# Reading an antibody interface with ribosomal protein uL16

The target is large ribosomal subunit protein uL16 from Ehrlichia ruminantium: MFIPKKTKYKKDFKGRISGNAKGGYTLAFGTYGLKSLEPGRLTSKQVESARRSISRTLKRVGKVWIRVFCHTPVSKKPMDVRMGKGKGSIEMWVCKVKPGKILFEISGVSLNLAKEALQKSQAKLPVKCKFISDEL

The starting binder is an antibody Fv: VH: EVQLVESGAEVKKPGSSVKVSCKASGGSFNRLVISWVRQAPGQGLEWMGRIRTRNGETRYAQKFQGRVTITADESTSTAYMELSSLRSEDTAVYYCARFASASSDNKNDYWGQGTTVTVSS VL: QSALTQPASVSGSLGQSVTISCTGTSSDVHLKDFLSWYQQHPGKAPNLMIYDTTRPSGVSNRFSGSKSGNTASLTISGLQAEDEADYYCSSLTDDLTVVFGGGTKLTVL

Co-folded model of the target and the binder:
């Protein structure tokens, strides 16, 4: 499995815009997932950190999908700024999630390994999450 | 609320096949994982297999591998279980079901009413 | 032989409590993650009583589930005549197939 650029390309090339825009509360790609239990704002750094945690635990076996895209820019608040210095450049990218939003999906690995990977990745995220599966 | 309605009772001869239908209503068919469970007279429950309707993926119990085929038709919201090379031991009630699970959003089980299949010469 | 072992029968008096056990006979069974308990009256489809340790909506609070290691337990308190039925546990295997226990006939005395 390649680094984030390849994962992002696989996960959400233009066609996935409709999936991400219209749903994201049910599994669409994998058989296991990580679902948010509360509202929150995720930064792109947090999402990437969680993705890396998943990839590391899986030892790059199987497939991973990212179901969130952080497309909202946020400017860094100026410190001690006087009139005439405007706001700084874009410092981070964020996305809002609602309870029930699926953040990641996995396939091609065992149930126990998927559960371990997804539960460990929760530590990288600012929201409480739940492991889900559609085996039953 | 999902409801599962099965096809009617069948009487079959040894060596033939049976195909039982399970029509789902009251929910999104493509979100169901439909299992087939049978119960011979006086015996326990025996899981045969299941289909994940959104992608057609099947899984079968080893005992039935090679004799059972589970399919789904989204246009009619119907799942099917076909059991071939029937023997008298296959006489049973056949249920379709969708199970609740702690690792899913499924908080309710749904069971068909059962289809009696009798295999006799 | 099923990968889940249950006693063939248990009995209890009206108003008492009984516990039905379900033990995985091999490490292939995921009782920790996938466990269900079913009640079945003669001639009817099974009725879900517990999934994992959770009681579904509509199931009496006299029914409770617990698990430890490779053993799960269904406890029925305040036994009533209508509790007389067959009880099955089920779980998921490493091969991602479902297994049922052999069933336990509960007799209410």
């Amino acid at each position: 499995m390649f680094i984030p650029k390849k994962t992002k390309y696989k996960k959400d090339f233009k066609g996935r815009i409709s999936g991400n825009a219209k749903g994201g509360y049910t599994l669409a790609f994998g058989t296991y997932g990580l679902k948010s239990l509360e509202p929150g704002r995720l930064t792109s750094k947090q999402v990437e950190s969680a993705r890396r945690s998943i990839s590391r635990t899986l030892k790059r076996v199987g497939k991973v999908w990212i179901r969130v895209f952080c497309h909202t820019p946020v400017s860094k608040k100026p410190m001690d700024v006087r009139m005439g210095k405007g706001k700084g450049s874009i410092e981070m990218w964020v996305c809002k999630v609602k309870p029930g939003k699926i953040l990641f999906e996995i396939s091609g690995v065992s149930l126990n390994l998927a559960k371990e990977a997804l539960q460990k990745s929760q530590a990288k995220l600012p929201v409480k999450c739940k492991f889900i599966s559609d085996e039953l | 609320e999902v409801q599962l309605v099965e096809s009617g009772a069948e009487v079959k001869k040894p060596g033939s096949s049976v195909k039982v239908s399970c029509k789902a209503s009251g929910g999104s068919f493509n979100r169901l994982v439909i299992s087939w469970v049978r119960q011979a007279p006086g015996q326990g429950l025996e899981w045969m297999g299941r289909i994940r309707t959104r992608n057609g993926e099947t899984r079968y119990a080893q005992k039935f591998q090679g004799r059972v085929t589970i399919t789904a038709d989204e246009s009619t919201s119907t799942a099917y279980m076909e059991l071939s090379s029937l023997r008298s031991e296959d006489t049973a009630v056949y249920y379709c079901a969708r199970f609740a699970s702690a690792s899913s959003d499924n908080k309710n089980d749904y069971w068909g009413q059962g289809t009696t299949v009798t295999v006799s010469s | 032989q099923s990968a889940l072992t249950q006693p063939a029968s248990v009995s209890g008096s009206l108003g008492q409590s009984v516990t039905i056990s379900c033990t995985g006979t091999s490490s292939d069974v995921h009782l920790k993650d996938f466990l269900s308990w079913y009640q079945q009256h003669p001639g009817k489809a099974p009725n879900l009583m517990i999934y994992d340790t959770t009681r579904p909506s509509g199931v009496s609070n006299r029914f409770s589930g617990s698990k430890s290691g490779n053993t799960a337990s269904l406890t029925i308190s305040g036994l009533q005549a209508e509790d007389e039925a067959d009880y099955y546990c089920s779980s998921l295997t490493d091969d991602l197939t479902v297994v049922f226990g052999g069933g336990t006939k509960l007799t209410v005395l």

HC and LC mark the antibody's heavy and light chains, and residues without a prefix belong to the target. Numbering runs sequentially along each chain and follows no antibody scheme.

The site comprises the target's last stretch, Lys130 to Leu136, a loop and strand from Tyr25 to Lys35, and a helix bearing Leu111, Asn112 and Lys115. All structures and binding effects here come from calculation, not experiment. Each design is built on the current lead, initially the starting Fv.

## The loops around the target's tail and helix

What does HC Ala102→Ser do in CDR-H3?

It lowers predicted affinity and is dropped. Alanine only grazes Lys130, whereas serine rests against Ile132, hydrogen-bonds to the Ser133 backbone and reaches Lys35 through its own backbone. These apparently useful contacts do not explain the loss.

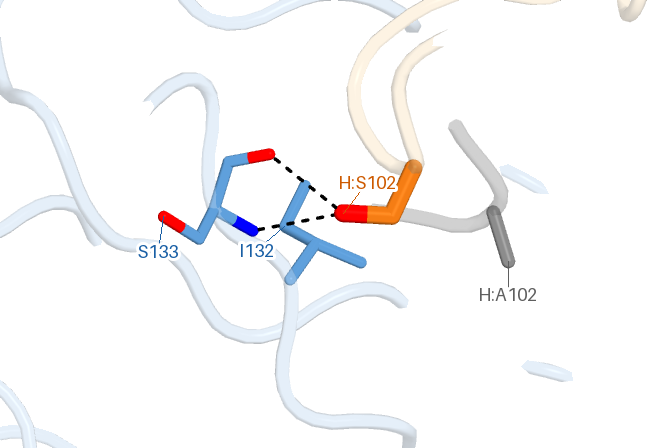
HC Ala102→Ser with the old binder overlaid on the new pose, showing the old side chain in gray, the new in orange, and target Ile132 and Ser133 in blue. In every panel, a dashed line is a polar contact in that particular model; a bond that most other predictions lack is treated as absent in the text.

How does HC Phe99→Leu + HC Ser103→Thr fare in the same loop?

It ranks about the same, so the lead stays. Either residue at HC 99 just brushes Leu136. Threonine preserves serine's contact with Phe131 and backbone pairing with Ser133, adding a hydrogen bond to the latter. Any benefit may be offset by HC Arg31 approaching the likewise positive Lys22.

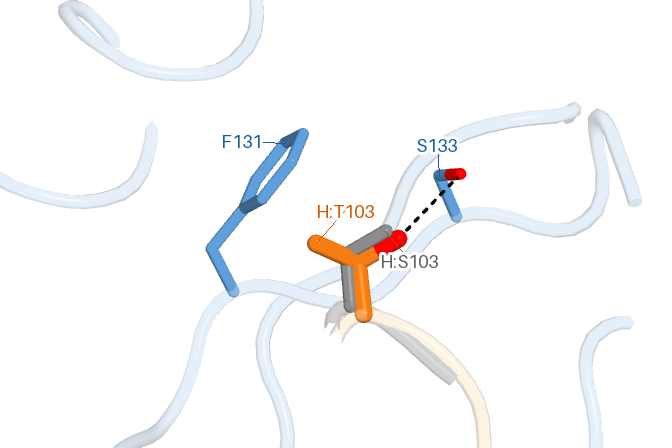
HC Ser103→Thr beside Phe131 and Ser133.

What follows from LC His30→Gln in CDR-L1?

Predicted affinity is essentially unchanged, and histidine remains. A glancing contact with Asn112 becomes a hydrogen bond, but a polar bond that competes with water often brings little net gain.

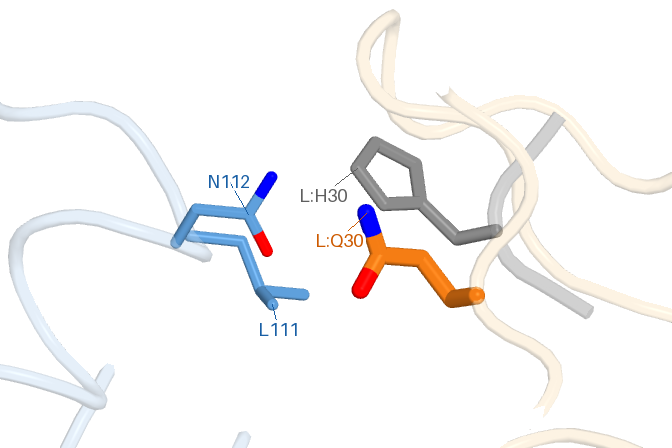
LC His30→Gln near Leu111 and Asn112.

What is the effect of lengthening a CDR-H3 side chain with HC Ser101→Met?

The design ties with the current lead and is not kept. Serine hardly reaches Leu136, while methionine lies against both it and Asp134. HC Val33 loses Leu136, however, so one contact may simply replace another.

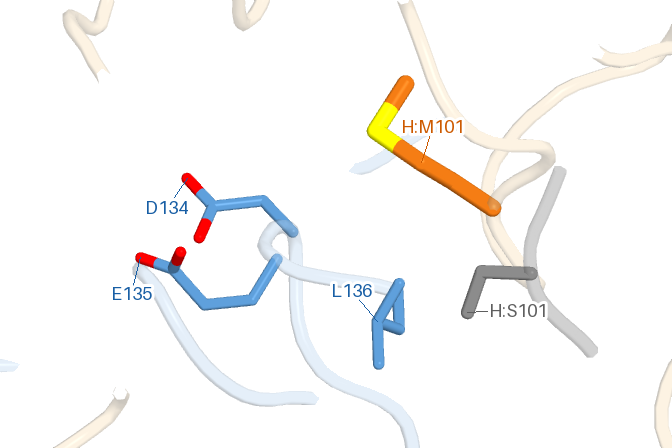
HC Ser101→Met overlaid near Asp134, Glu135 and Leu136.

How does the large ring of HC Ala102→Trp compare?

It underperforms in silico and is set aside. Tryptophan trades alanine's faint touch on Lys130 for packing against Leu136. HC Val33 loses that leucine and HC Arg52 its salt bridge to Glu135, although HC Arg59 gains one. The ring may disturb more than it adds.

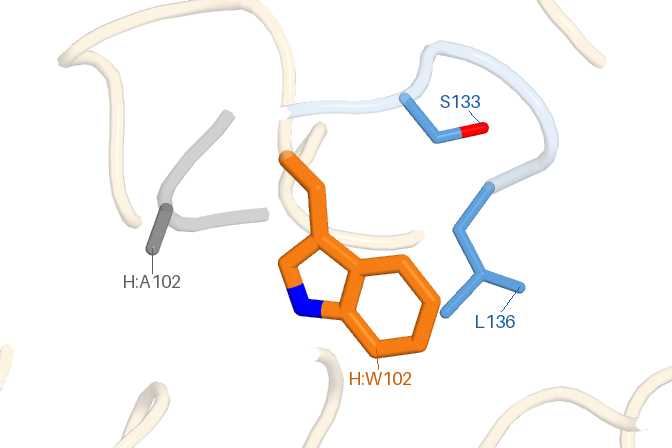
HC Ala102→Trp overlaid beside Ser133 and Leu136.

What happens with LC Asp33→Gln in CDR-L1?

Predicted affinity decreases sharply, so aspartate stays. It lies against Lys115 and forms a salt bridge that neutral glutamine cannot. Losing that charge pair is a plausible cause, but the variant cannot be placed reliably on the target, leaving its contacts unknown.

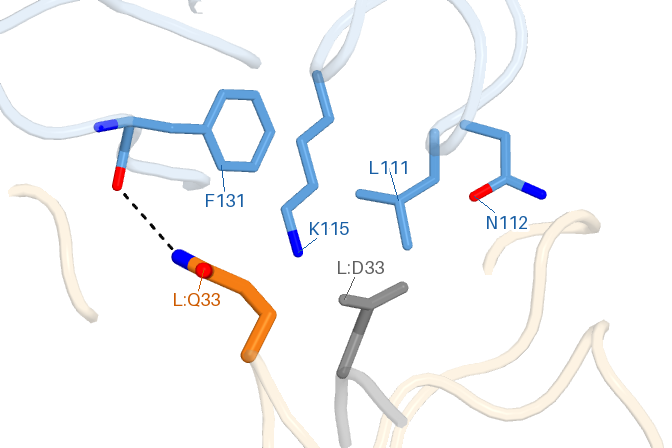
LC Asp33→Gln with Leu111, Asn112, Lys115 and Phe131.

## The light chain between helix and strands

Where does HC Gly56→Phe + LC Phe34→Tyr rank?

It ranks better and becomes the current lead. In CDR-L1, tyrosine retains the ring's contacts with Leu111 and Leu136 and adds a hydrogen bond to Ser133. HC 56, in CDR-H2, has no consistent target contact before or after, though replacing glycine could restrict the loop. Neither change can be credited alone.

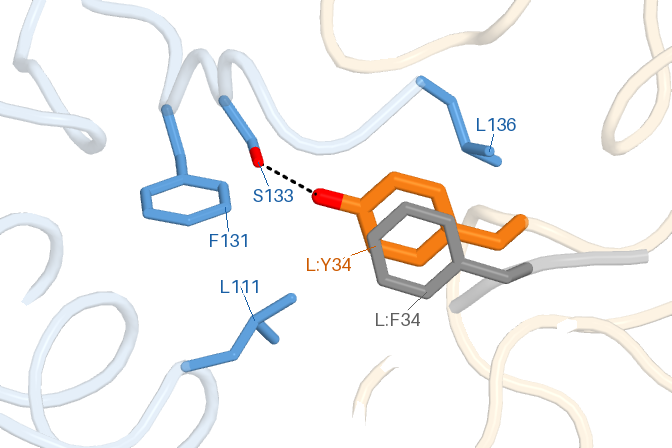
LC Phe34→Tyr among Leu111, Phe131, Ser133 and Leu136.

What comes of LC Tyr34→Phe + LC Leu96→Asn?

Predicted affinity increases, and this design takes the lead, retaining HC Phe56. In CDR-L3, leucine's contacts with Leu111 and Glu135 give way to a hydrogen bond from asparagine to Tyr32. The pose shifts, and the restored LC Phe34, lacking the hydroxyl, nestles among Phe131, Ile132, Ser133 and Leu136.

That hydroxyl is evidently dispensable here. A small polar residue at LC 96 may favor the new seating, although this pair does not isolate its effect.

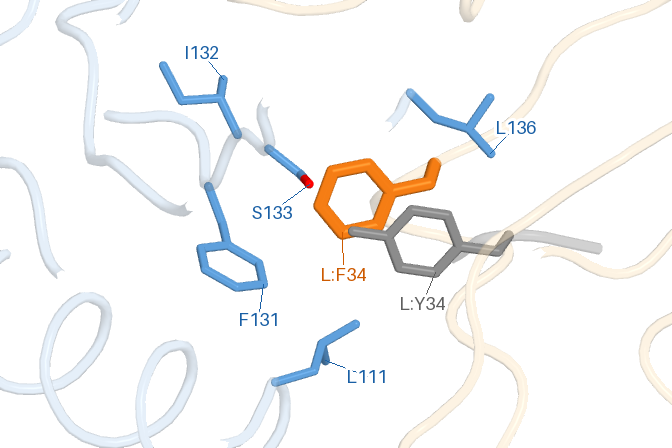
LC Tyr34→Phe with Leu111, Phe131, Ile132, Ser133 and Leu136.

How does a positive charge, LC Asn96→Arg, affect the design?

It ranks far worse, and asparagine is retained. Arginine leans against Tyr32 and forms a salt bridge with Glu135, but gives up the Tyr32 hydrogen bond. The pose moves, separating HC Ser101 from Asp134 and breaking the backbone pairing of HC Ala102 with Leu27. Accommodating the long side chain seems to cost more than its charge earns.

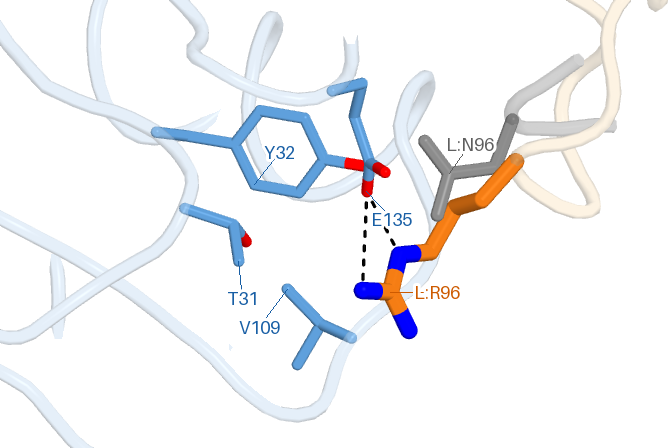
LC Asn96→Arg near Thr31, Tyr32, Val109 and Glu135.

## CDR-H3 and its neighbors along the tail

What does HC Asp105→Pro do to predicted affinity?

It leaves it about level, and the lead stands. Aspartate pairs with Lys35 in the starting Fv, but in the current lead it only skims Thr26, as does proline. This marginal role may be why losing the charge is tolerated.

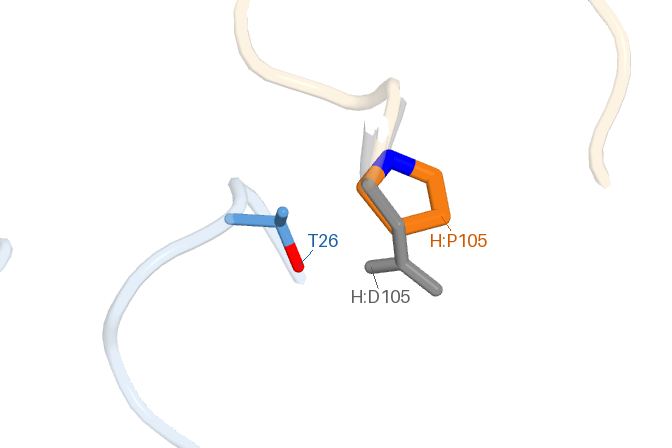
HC Asp105→Pro beside Thr26.

How does HC Arg50→Asn + HC Ala102→Tyr perform?

It roughly matches the current lead in silico and is not adopted. In CDR-H2, the salt bridge from HC 50 to Glu135 becomes a hydrogen bond. Tyrosine keeps alanine's contact with Ile132 and adds Lys130, while its backbone bonds to Lys35 instead of Leu27 and Ser133. Gains and losses may cancel, so neither change is shown to be neutral alone.

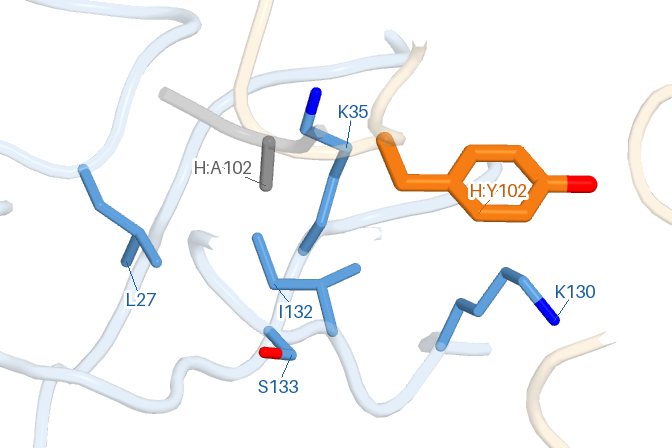
HC Ala102→Tyr among Leu27, Lys35, Lys130, Ile132 and Ser133.

What results from HC Phe99→Lys + LC Asp94→Met, in CDR-H3 and CDR-L3?

Predicted affinity is much lower, and both changes are discarded. In the current lead, HC Phe99 touches Leu136 and LC Asp94 hydrogen-bonds to Asn112. The variant yields no trustworthy arrangement. Putting a charge beside leucine, removing a polar partner from the helix, or both could be responsible.

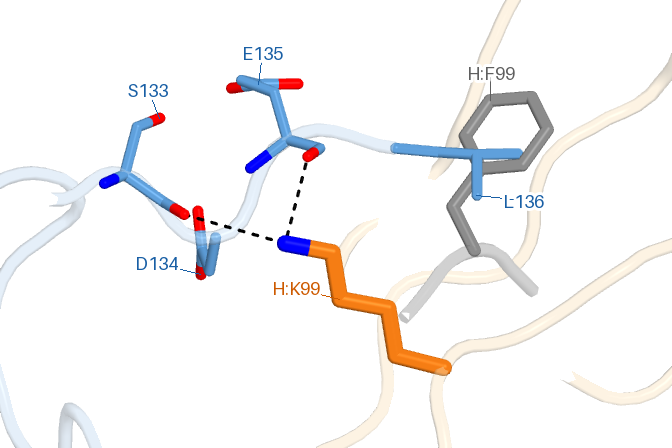
HC Phe99→Lys with the target stretch from Ser133 to Leu136.

What if neighboring side chains trade places, as in LC Tyr51→Asp + LC Asp52→Tyr?

The design underperforms heavily in silico and is dropped. Framework residue LC Tyr51 sits against Leu136 and hydrogen-bonds to its backbone, while aspartate there makes no lasting contact. In CDR-L2, the new tyrosine touches Lys130 but cannot replace the salt bridge from LC Asp52. Composition is unchanged, which suggests that the placement of ring and charge matters.

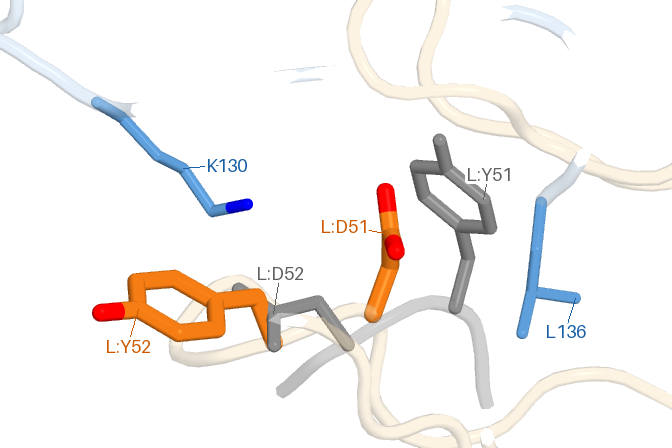
LC Tyr51→Asp + LC Asp52→Tyr beside Lys130 and Leu136.

How does HC Ala102→Trp fare on the current lead?

It ranks far worse and is rejected. Alanine here pairs its backbone with Leu27 and Ser133. Tryptophan bonds to Lys35 and Leu136 instead and spreads across Leu37, Gly100, Lys130 and Ile132. The pose shifts, HC Arg52 loses its Glu135 salt bridge, and HC Phe99 leaves Leu136. As before, the ring appears to gain contacts at its neighbors' expense.

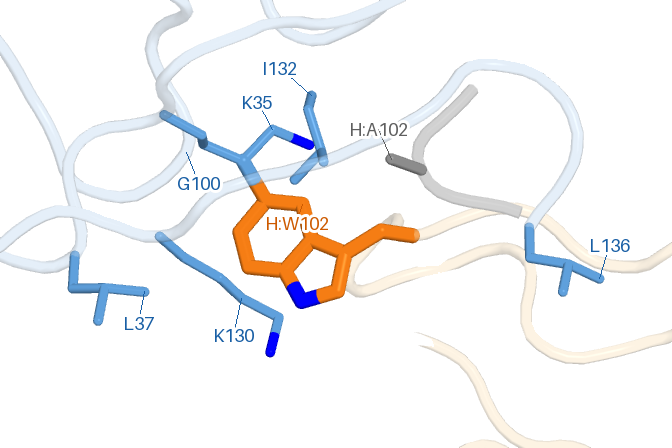
HC Ala102→Trp overlaid among Lys35, Leu37, Gly100, Lys130, Ile132 and Leu136.

And how does HC Ala102→Ser fare on that same lead?

Predicted affinity is slightly higher, making this the current lead. Serine gives up alanine's backbone pairings but stays against Ile132. It hydrogen-bonds to the backbones of Ser133 and Leu136, and its own backbone engages Lys35 and Leu136.

A small hydroxyl may satisfy the tail's backbone without forcing a new pose. The same change ranks worse on the starting Fv, so its modest value seems to depend on the changes adopted since.

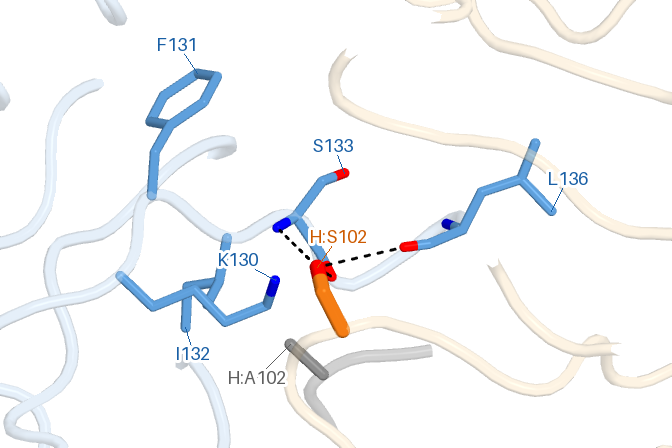
HC Ala102→Ser overlaid near Lys130, Phe131, Ile132, Ser133 and Leu136.

## CDR-L3 and the surrounding loops

What is the outcome of HC Ser103→Tyr + LC Asn96→Glu?

The pair ranks slightly worse and is not carried forward. Tyrosine hydrogen-bonds to Asp134 but loses serine's contact with Leu27 and its backbone bonds to Lys35 and Ser133. Glutamate preserves the Tyr32 hydrogen bond while bringing negative charge close to Glu135. Either effect could account for the dip.

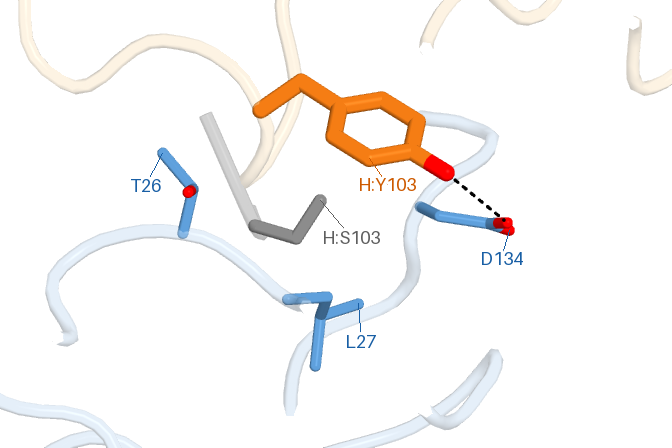
HC Ser103→Tyr overlaid beside Thr26, Leu27 and Asp134.

How does the design respond to HC Leu32→Arg + LC Asn96→Leu?

Predicted affinity decreases, leaving the lead in place. Neither residue at HC 32, in CDR-H1, holds a target contact. Leucine at LC 96 touches Tyr32, Leu111 and Glu135 but cannot supply asparagine's hydrogen bond. This fits a preference for asparagine, though an indirect effect of the arginine remains possible.

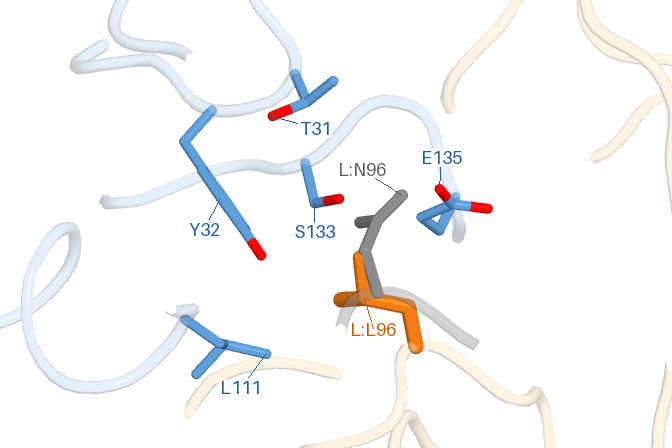
LC Asn96→Leu among Thr31, Tyr32, Leu111, Ser133 and Glu135.

Where does LC Asp33→Gln + LC Asn96→Ile place?

It ranks far worse and is discarded. Glutamine still touches Lys115, without the salt bridge, and isoleucine meets Tyr32 and Glu135, without asparagine's hydrogen bond. Since LC Asp33→Gln alone causes a large predicted loss in the starting Fv, it probably contributes here too.

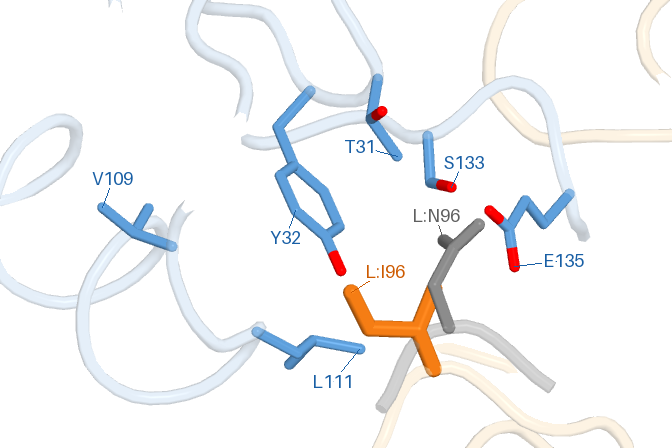
LC Asn96→Ile near Thr31, Tyr32, Leu111 and Glu135.

## The whole interface

The best design overall carries HC Gly56→Phe + HC Ala102→Ser + LC Leu96→Asn. It ranks far better than the starting Fv, and its interface is predicted with confidence.

Its sequence is: VH: EVQLVESGAEVKKPGSSVKVSCKASGGSFNRLVISWVRQAPGQGLEWMGRIRTRNFETRYAQKFQGRVTITADESTSTAYMELSSLRSEDTAVYYCARFASSSSDNKNDYWGQGTTVTVSS VL: QSALTQPASVSGSLGQSVTISCTGTSSDVHLKDFLSWYQQHPGKAPNLMIYDTTRPSGVSNRFSGSKSGNTASLTISGLQAEDEADYYCSSLTDDNTVVFGGGTKLTVL

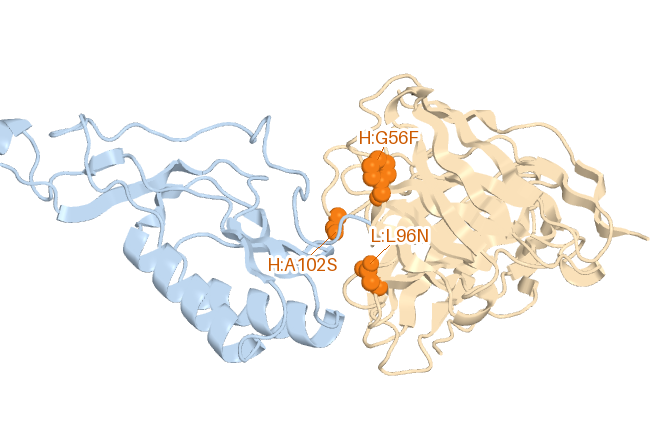
The final complex, with the target in pale blue, the binder in pale orange and side chains that differ from the start as orange spheres.

The predictions favor a binder that surrounds the target's tail. HC Arg50, HC Arg52 and HC Arg54 offer positive charge to Asp134 and Glu135, while the rings of HC Phe99, LC Phe34 and LC Tyr51 gather around Leu136. On the helix, an acid at LC 33 facing Lys115 is the best-supported charge preference.

At LC 96, the favored residue is a small, neutral amide that hydrogen-bonds to Tyr32. Small side chains at HC 102 and HC 103 suit backbone bonding along the tail, with serine's slight edge at HC 102 appearing only in the later background. HC Phe56 is retained without a demonstrated role.

The predictions argue against tryptophan at HC 102, arginine at LC 96, neutralizing LC Asp33, swapping LC 51 with LC 52, and combining lysine at HC 99 with methionine at LC 94. Added bulk or a new salt bridge is disfavored where it unsettles the contacts already holding the tail.